A tyrosine on one of the target's helices marks this site on a diatom (Bacillariophyta) peptidase C39-like domain-containing protein, where it lies beside a hydrophobic pocket and glycine-rich loops. The binder is a helical miniprotein of 85 residues. All structures and outcomes described here are computed predictions, and real binding may differ.

Target sequence: MTQLRPQTSTPHKINQDDFSPGRGNALQAAVASIFGLDLKKVPNFIEMPEGYEAAIQKFCQEGGSDCIKIALQTSDNDSSALERYNGNLCILRGKSPRGDFGHVVVAKRVGDGFEMMHDPHPDGTFLDEGEKFGWCMFFA

Starting binder sequence: MSLAERLEELASTDEGLSEEEAIAKAKLMLEIFVKNVPEEDKERYKSTVSRFTNRQPEDVRKKIEEYLKEEAGGEELLDFLKEFQ

The predicted pose of the binder on its target:
């Protein structure tokens, strides 16, 4: 079994390759970017029957790591829950700039905010800046 | 047969459906979801309904979304359908 380790400071830049409404694979590409893997070596988590969070957790655990999803809208800048992750790469989910749906990007927790590191969408527009973030996911 | 097995069976035919058939399946899936799905199974149900809905033609998918917007208990499924593009 090969150990899979998340990148520590700079993600790979793996882009999504499915842009179909409701089937876009930005989440698959974001995980691939954090772990430095080709897209084809990462499950398409949104298609997994157990749900994407459980699927990502299984993927991480089978590779010797773990993940935690943290809801951002419920605690309004509760930085105590995020303090231990300062400097870490994460998946950040917010509103897509392309429509009334979510999108995920690779970010880094910095201070009370997030630094945008890689947008799996090739247009490079990240997240709609006028909207609150929905959740983030860290890896260890 | 468990609720999860019923949902998976309904979702197993997701191609070649008429618009009427697809909408009728979505309505049944919502009914099953609202009828006291255990919290531990909600993510699996949402995932299954989402996969079914997102595999329908775009015009059919939008009609299903419109139905979910108007029906009691449908908002949670609609929110999940919009989780990603």

In the starting model, binder helix 3 lies against target G22 and E47, while the end of helix 5 and the tail after it (binder residues 80 to 85) reach target Y52 and its surroundings. Mutations are always in the binder. Each variant is built on and compared with the reference, the best design up to that point.

## E75K/F80Y

Predicted binding strength for the E75K/F80Y variant is higher than for the starting design. Binder position 75, on helix 5, has no stable target contact as either glutamate or lysine. Further along the helix, Y80 rests against target Y52 as F80 does, preserving an aromatic pairing while adding a hydroxyl. Binder K82 also gains a hydrogen bond to the backbone of target D100. The gain cannot be assigned to either mutation alone, and both are carried forward.

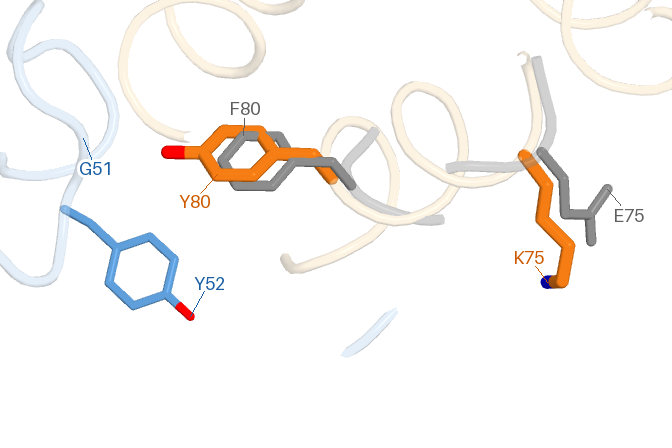
Close-up of F80Y and E75K with target G51 and Y52, showing old side chains in gray, new ones in orange and target residues in blue. The close-ups each come from a single predicted structure, whose polar contacts are dashed; the description keeps to bonds found in a majority of the models.

## E43I/F84D

E43I/F84D is predicted to weaken binding greatly. In the reference, binder F84 sits in the pocket formed by target L27, I46, Y52, V104 and W135, whereas E43 on helix 3 only grazes target E50 and G51. The variant cannot be placed reliably on the target. The likelier cause is F84D, since burying a carboxylate in place of a phenyl ring is costly, but E43I may contribute. Neither is kept.

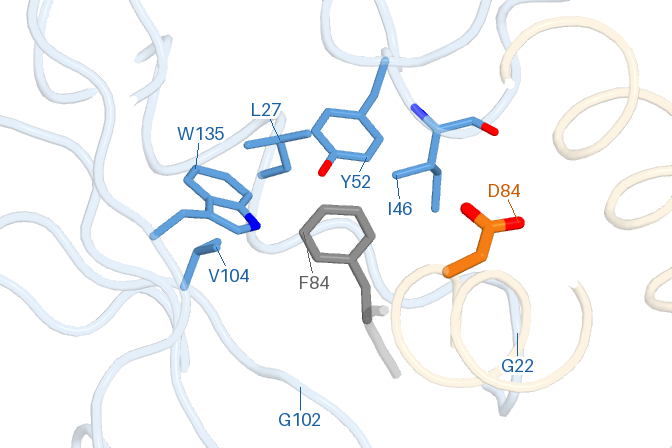
Close-up of F84D, overlaid on the reference pose, with target L27, I46, Y52, V104 and W135.

## D14P/N54H

In the D14P/N54H variant, modelled recognition of the target is better. Binder position 14 lies in a loop and has no lasting target contact before or after. On helix 3, H54 still leans on target G22 but lacks the hydrogen bond that N54 makes to its backbone. Binder K82 also loses its bond to the backbone of target D100. These contacts do not explain the gain; proline may stiffen the loop, or the flat imidazole may fit well over glycine. This variant becomes the reference.

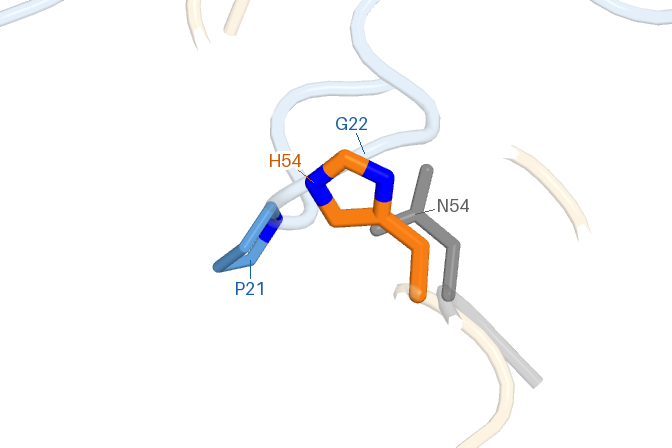
Close-up of N54H with target P21 and G22.

## K82R/Q85M

Computed binding strength for K82R/Q85M is far lower than for the reference. At the end of helix 5, R82 keeps a backbone hydrogen bond with target G102 but, despite its positive charge, loses the salt bridge to target D100, along with a backbone bond to target R93. The binder's terminal Q85 lies against target F19 and F101 and hydrogen-bonds to the backbone of F19, G22 and G24. M85 retains only the F101 contact. Either set of polar losses could account for the drop, and the reference stands.

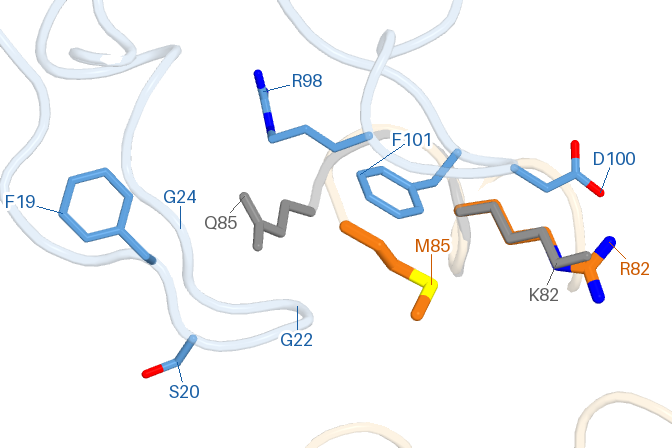
Close-up of Q85M and K82R with target F19, G22, G24, D100 and F101.

## R44P/Q85R

R44P/Q85R is expected to weaken binding sharply. On helix 3, R44 touches target P49 and E50, while P44 reaches only E50 and may distort the helix. Binder R85 contacts target P21, F101 and the backbone of G102, but gives up the hydrogen bonds to F19, G22 and G24, which suggests that the longer side chain reseats the tail. The two effects are not separated, and neither mutation is retained.

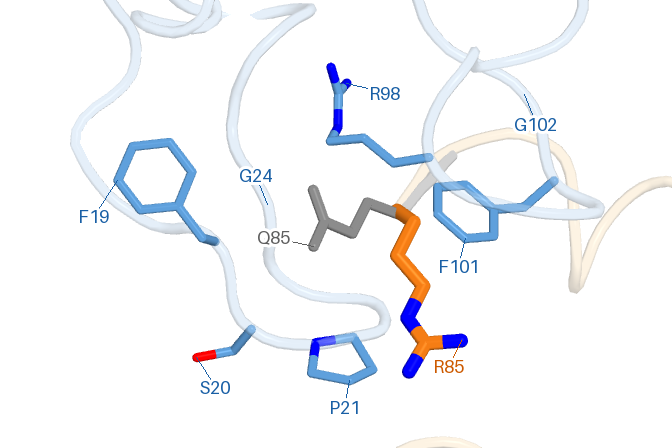
Close-up of Q85R with target F19, P21, G24, F101 and G102.

## Y80Q/Q85T

In the Y80Q/Q85T variant, predicted recognition is much poorer. Without an aromatic ring, binder position 80 no longer holds its contact with target Y52. Binder T85 stays against target F101 and makes backbone hydrogen bonds with G22 and G102, but loses F19 and G24. Threonine is polar, yet may be too short to stand in for glutamine. Both mutations could contribute, and both are dropped.

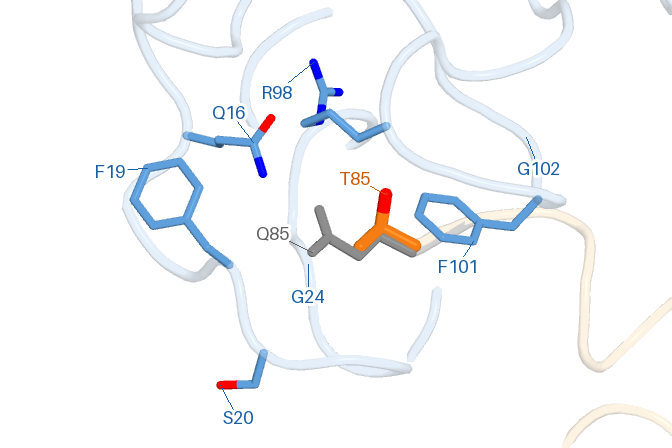
Close-up of Q85T with target F19, G24, F101 and G102.

## E43L/E83N

Binding strength for E43L/E83N is predicted to fall far below that of the reference. In the binder's tail, E83 forms a salt bridge with target R93 and hydrogen bonds with target Y52 and W135, while binder E43 makes only marginal contact. The model finds no dependable bound arrangement for the variant. Asparagine, shorter and uncharged, probably cannot sustain the E83 network, although E43L is not ruled out. The reference is unchanged.

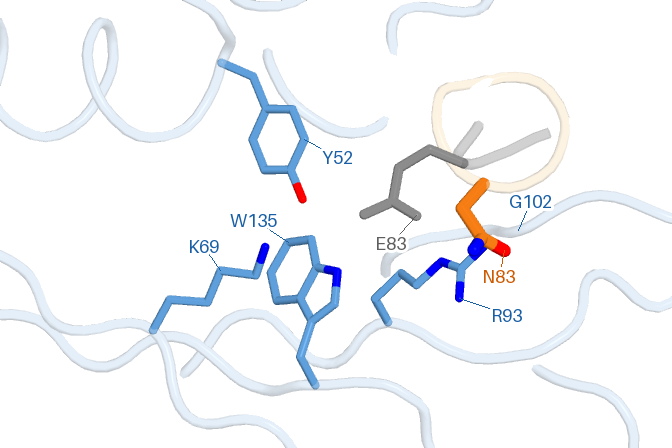
Close-up of E83N, overlaid on the reference pose, with target Y52, R93 and W135.

## Y45S

Y45S improves predicted binding. Neither tyrosine nor serine at this helix 3 position makes a persistent target contact, but the neighbouring contacts change. Binder E43 now settles against target G51 and hydrogen-bonds to the backbone of Y52 and E53, while binder R44 loses its packing against target P49. Removing the bulky ring may let helix 3 shift, bringing the E43 carboxylate to the start of a target helix, where free backbone NH groups typically welcome a negative charge. Y45S is carried forward.

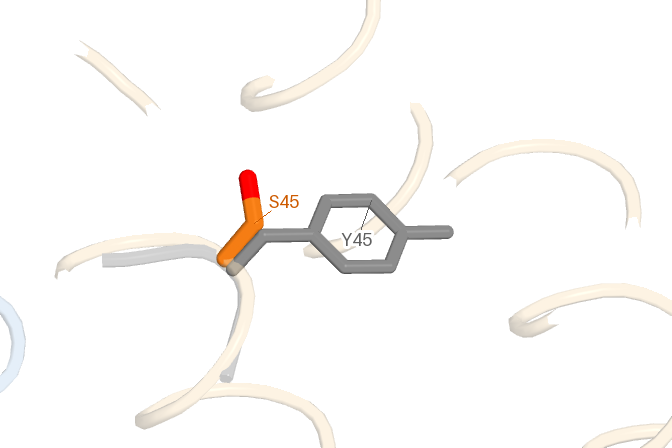
Close-up of Y45S, with no target residue near enough to be drawn.

## H54L

In the H54L variant, computed recognition is much poorer. Binder L54 touches target G22 just as histidine does, while binder Q85 loses its packing against target F19 and gains a backbone hydrogen bond with target G102. These modest changes do not fully explain so large a drop. The exposed backbone around G22 may suit a planar, polar group, as in histidine or asparagine, better than a branched hydrocarbon. H54 stays.

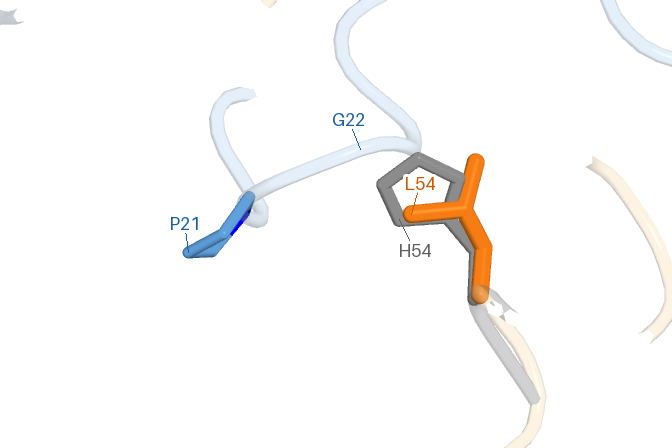
Close-up of H54L with target P21 and G22.

## R51L/E83S

Modelled binding strength for R51L/E83S is far lower than for the reference. On helix 3, L51 keeps arginine's contact with target E47 but not with P49. Binder S83 merely brushes target R93, G102 and H103, without the salt bridge or the hydrogen bonds to Y52 and W135. Binder Q85 also loses its backbone bonds with target G22 and G24. A loosened tail is a plausible cause, though the share due to R51L is unknown. Neither mutation is kept.

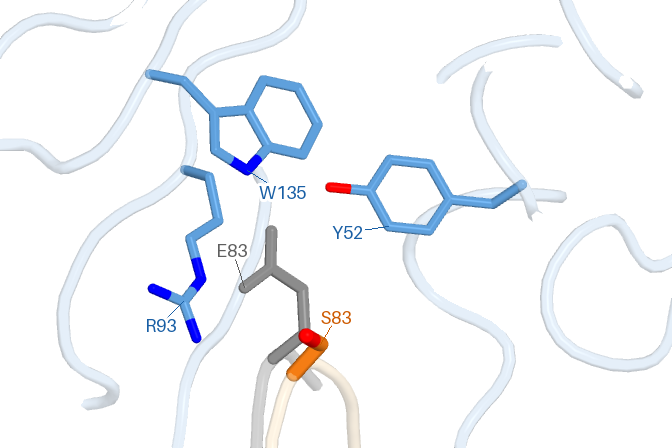
Close-up of E83S with target Y52, R93 and W135.

## A24R

A24R has essentially no effect on predicted binding. This helix 2 position makes no stable contact with the target as alanine or arginine, which probably explains why the added size and charge are tolerated. The reference keeps A24.

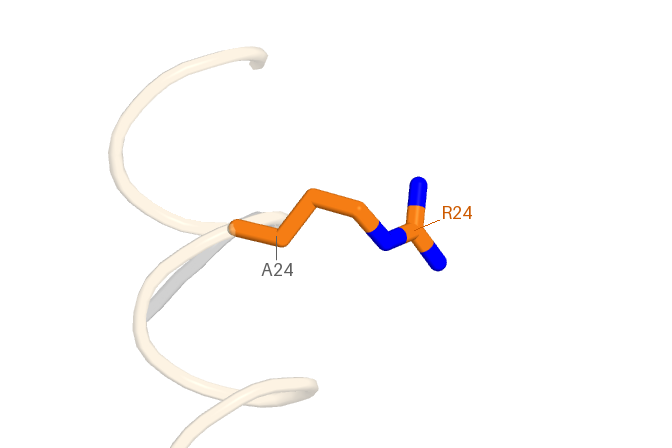
Close-up of A24R, with no target residue near enough to be drawn.

## R51K

In the R51K variant, recognition is expected to be poorer. Binder R51 lies across target E47 and P49, and lysine exchanges this packing for a hydrogen bond to the E47 backbone. Binder R55 is also no longer close to the like-charged target R23, yet the net result is a loss. Since the charge at position 51 is conserved, arginine's reach and broad guanidinium group appear to matter. R51 is retained.

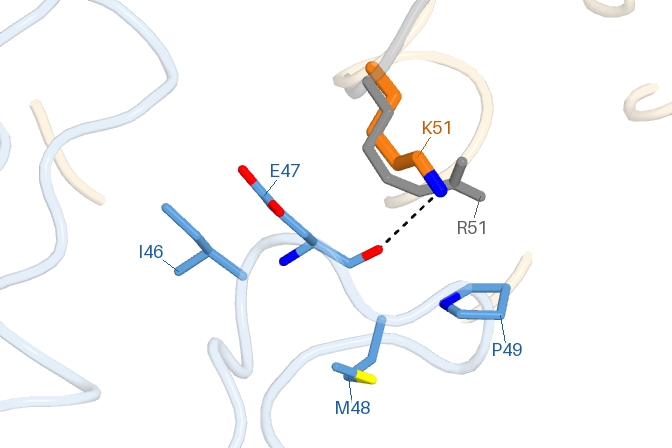
Close-up of R51K with target I46, E47, M48 and P49.

## F84W

Predicted binding strength for F84W is far lower than for the reference. Binder F84 fits among target L27, I46, Y52, V104 and W135, but with tryptophan the binder's placement becomes too uncertain to assign contacts. Both side chains are aromatic and hydrophobic, so the pocket is probably too tight for an indole. This single mutation shows that position 84 is sensitive in its own right, and phenylalanine remains.

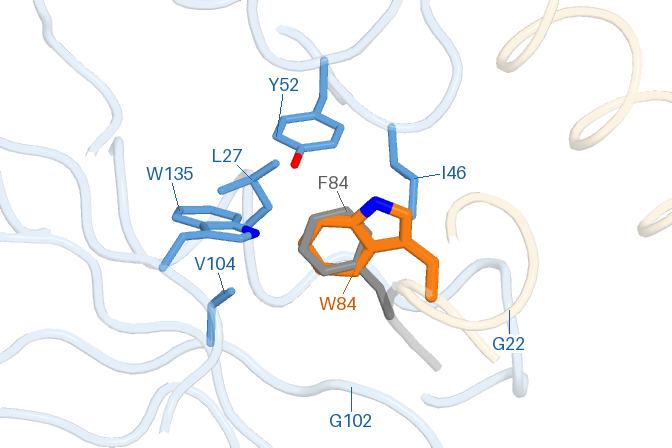
Close-up of F84W, overlaid on the reference pose, with target L27, I46, Y52, V104 and W135.

## K82I/Q85M

K82I/Q85M greatly weakens computed binding. Binder I82 rests on target F101 and keeps the backbone bond with G102, but cannot form the salt bridge to D100. Binder M85 contacts target G22, F101 and the G102 backbone, while the hydrogen bonds to F19, G22 and G24 disappear. Added nonpolar contact seems a poor substitute for these polar interactions, although the cost of each mutation is unresolved. The variant is set aside.

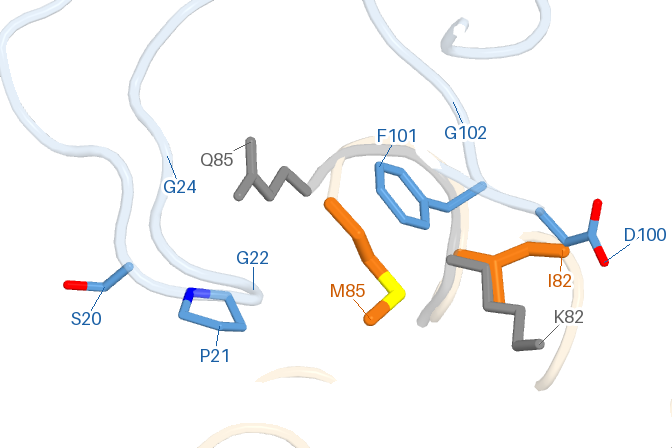
Close-up of Q85M and K82I with target G22, G24, D100, F101 and G102.

## R44W/Y80F

In the R44W/Y80F variant, modelled recognition is much poorer. Binder position 44 only skims target P49 and E50 with either side chain. In the current reference, binder Y80 hydrogen-bonds to the backbone of target Y52, and F80 keeps only the packing. Binder E43 also loses its hold on target G51, Y52 and E53. Tryptophan may displace helix 3, the missing hydroxyl may destabilize the same patch, or both. The reference stands.

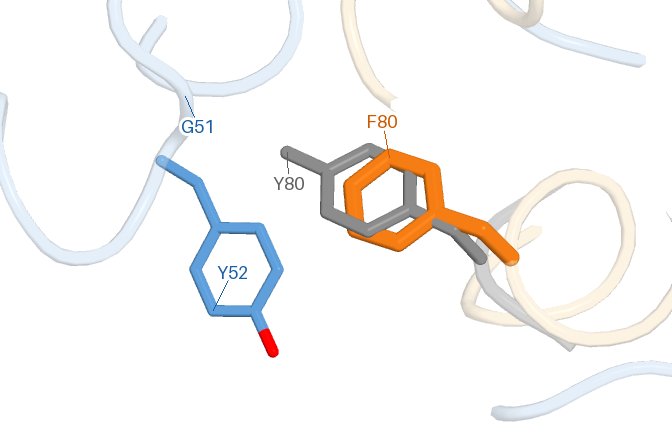
Close-up of Y80F with target G51 and Y52.

## E83W

Binding strength for E83W is expected to be far lower than for the reference. Binder W83 lies against target R93 and G102 but makes neither the salt bridge nor the hydrogen bonds of glutamate. Binder E43 also loses its packing on target E53 and its bonds to the backbone of Y52 and A54. Together with the asparagine and serine variants, this suggests that the position needs a carboxylate with sufficient reach. E83 is kept.

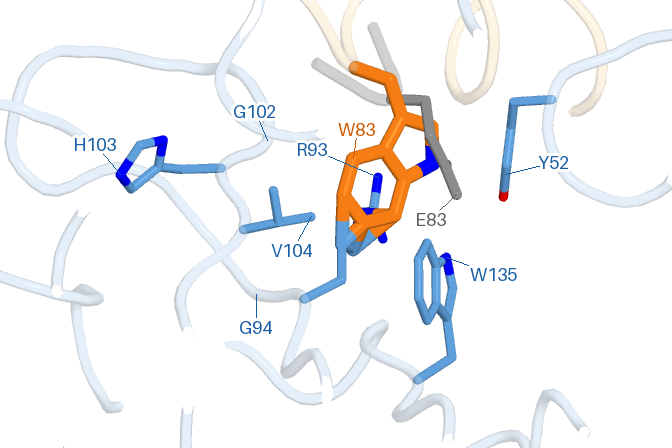
Close-up of E83W with target Y52, R93, G102 and W135.

## Final design

The best design is E75K/F80Y/D14P/N54H/Y45S. It is predicted to bind far better than the starting design, and its interface is modelled with confidence.

Final binder sequence: MSLAERLEELASTPEGLSEEEAIAKAKLMLEIFVKNVPEEDKERSKSTVSRFTHRQPEDVRKKIEEYLKEEAGGKELLDYLKEFQ

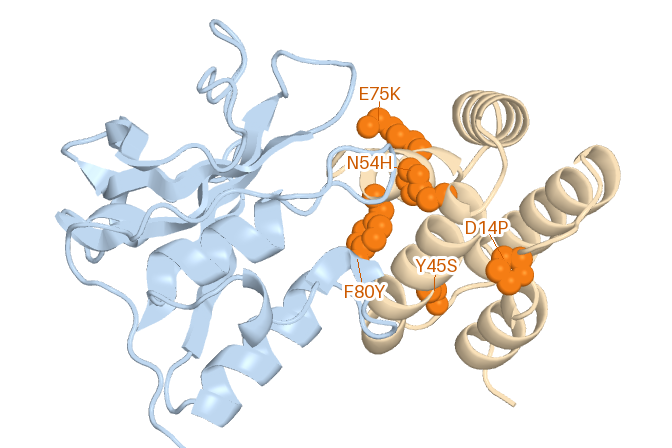
The whole final complex, with the target in pale blue, the binder in pale orange and side chains that differ from the start as orange spheres.

## What the target favors

The predictions favor a binder anchored by its C-terminal tail. Single mutations support phenylalanine at binder position 84, filling the hydrophobic pocket, and glutamate at 83, linking target R93, Y52 and W135. Paired mutations point less directly to glutamine at 85 for the target loop from F19 to G24, lysine at 82 for target D100, and tyrosine at 80 against target Y52.

On binder helix 3, the predictions favor arginine at 51 across target E47 and P49, and histidine at 54 over target G22. Serine is preferred to tyrosine at 45, apparently because it lets binder E43 engage the target backbone from Y52 to A54.

The changes to avoid are a larger or charged side chain in the pocket, loss of the carboxylate at 83, and hydrophobic replacements for polar residues facing the target's backbone. Even conservative exchanges such as R51K and F84W lower predicted binding, whereas A24R, away from the interface, is tolerated.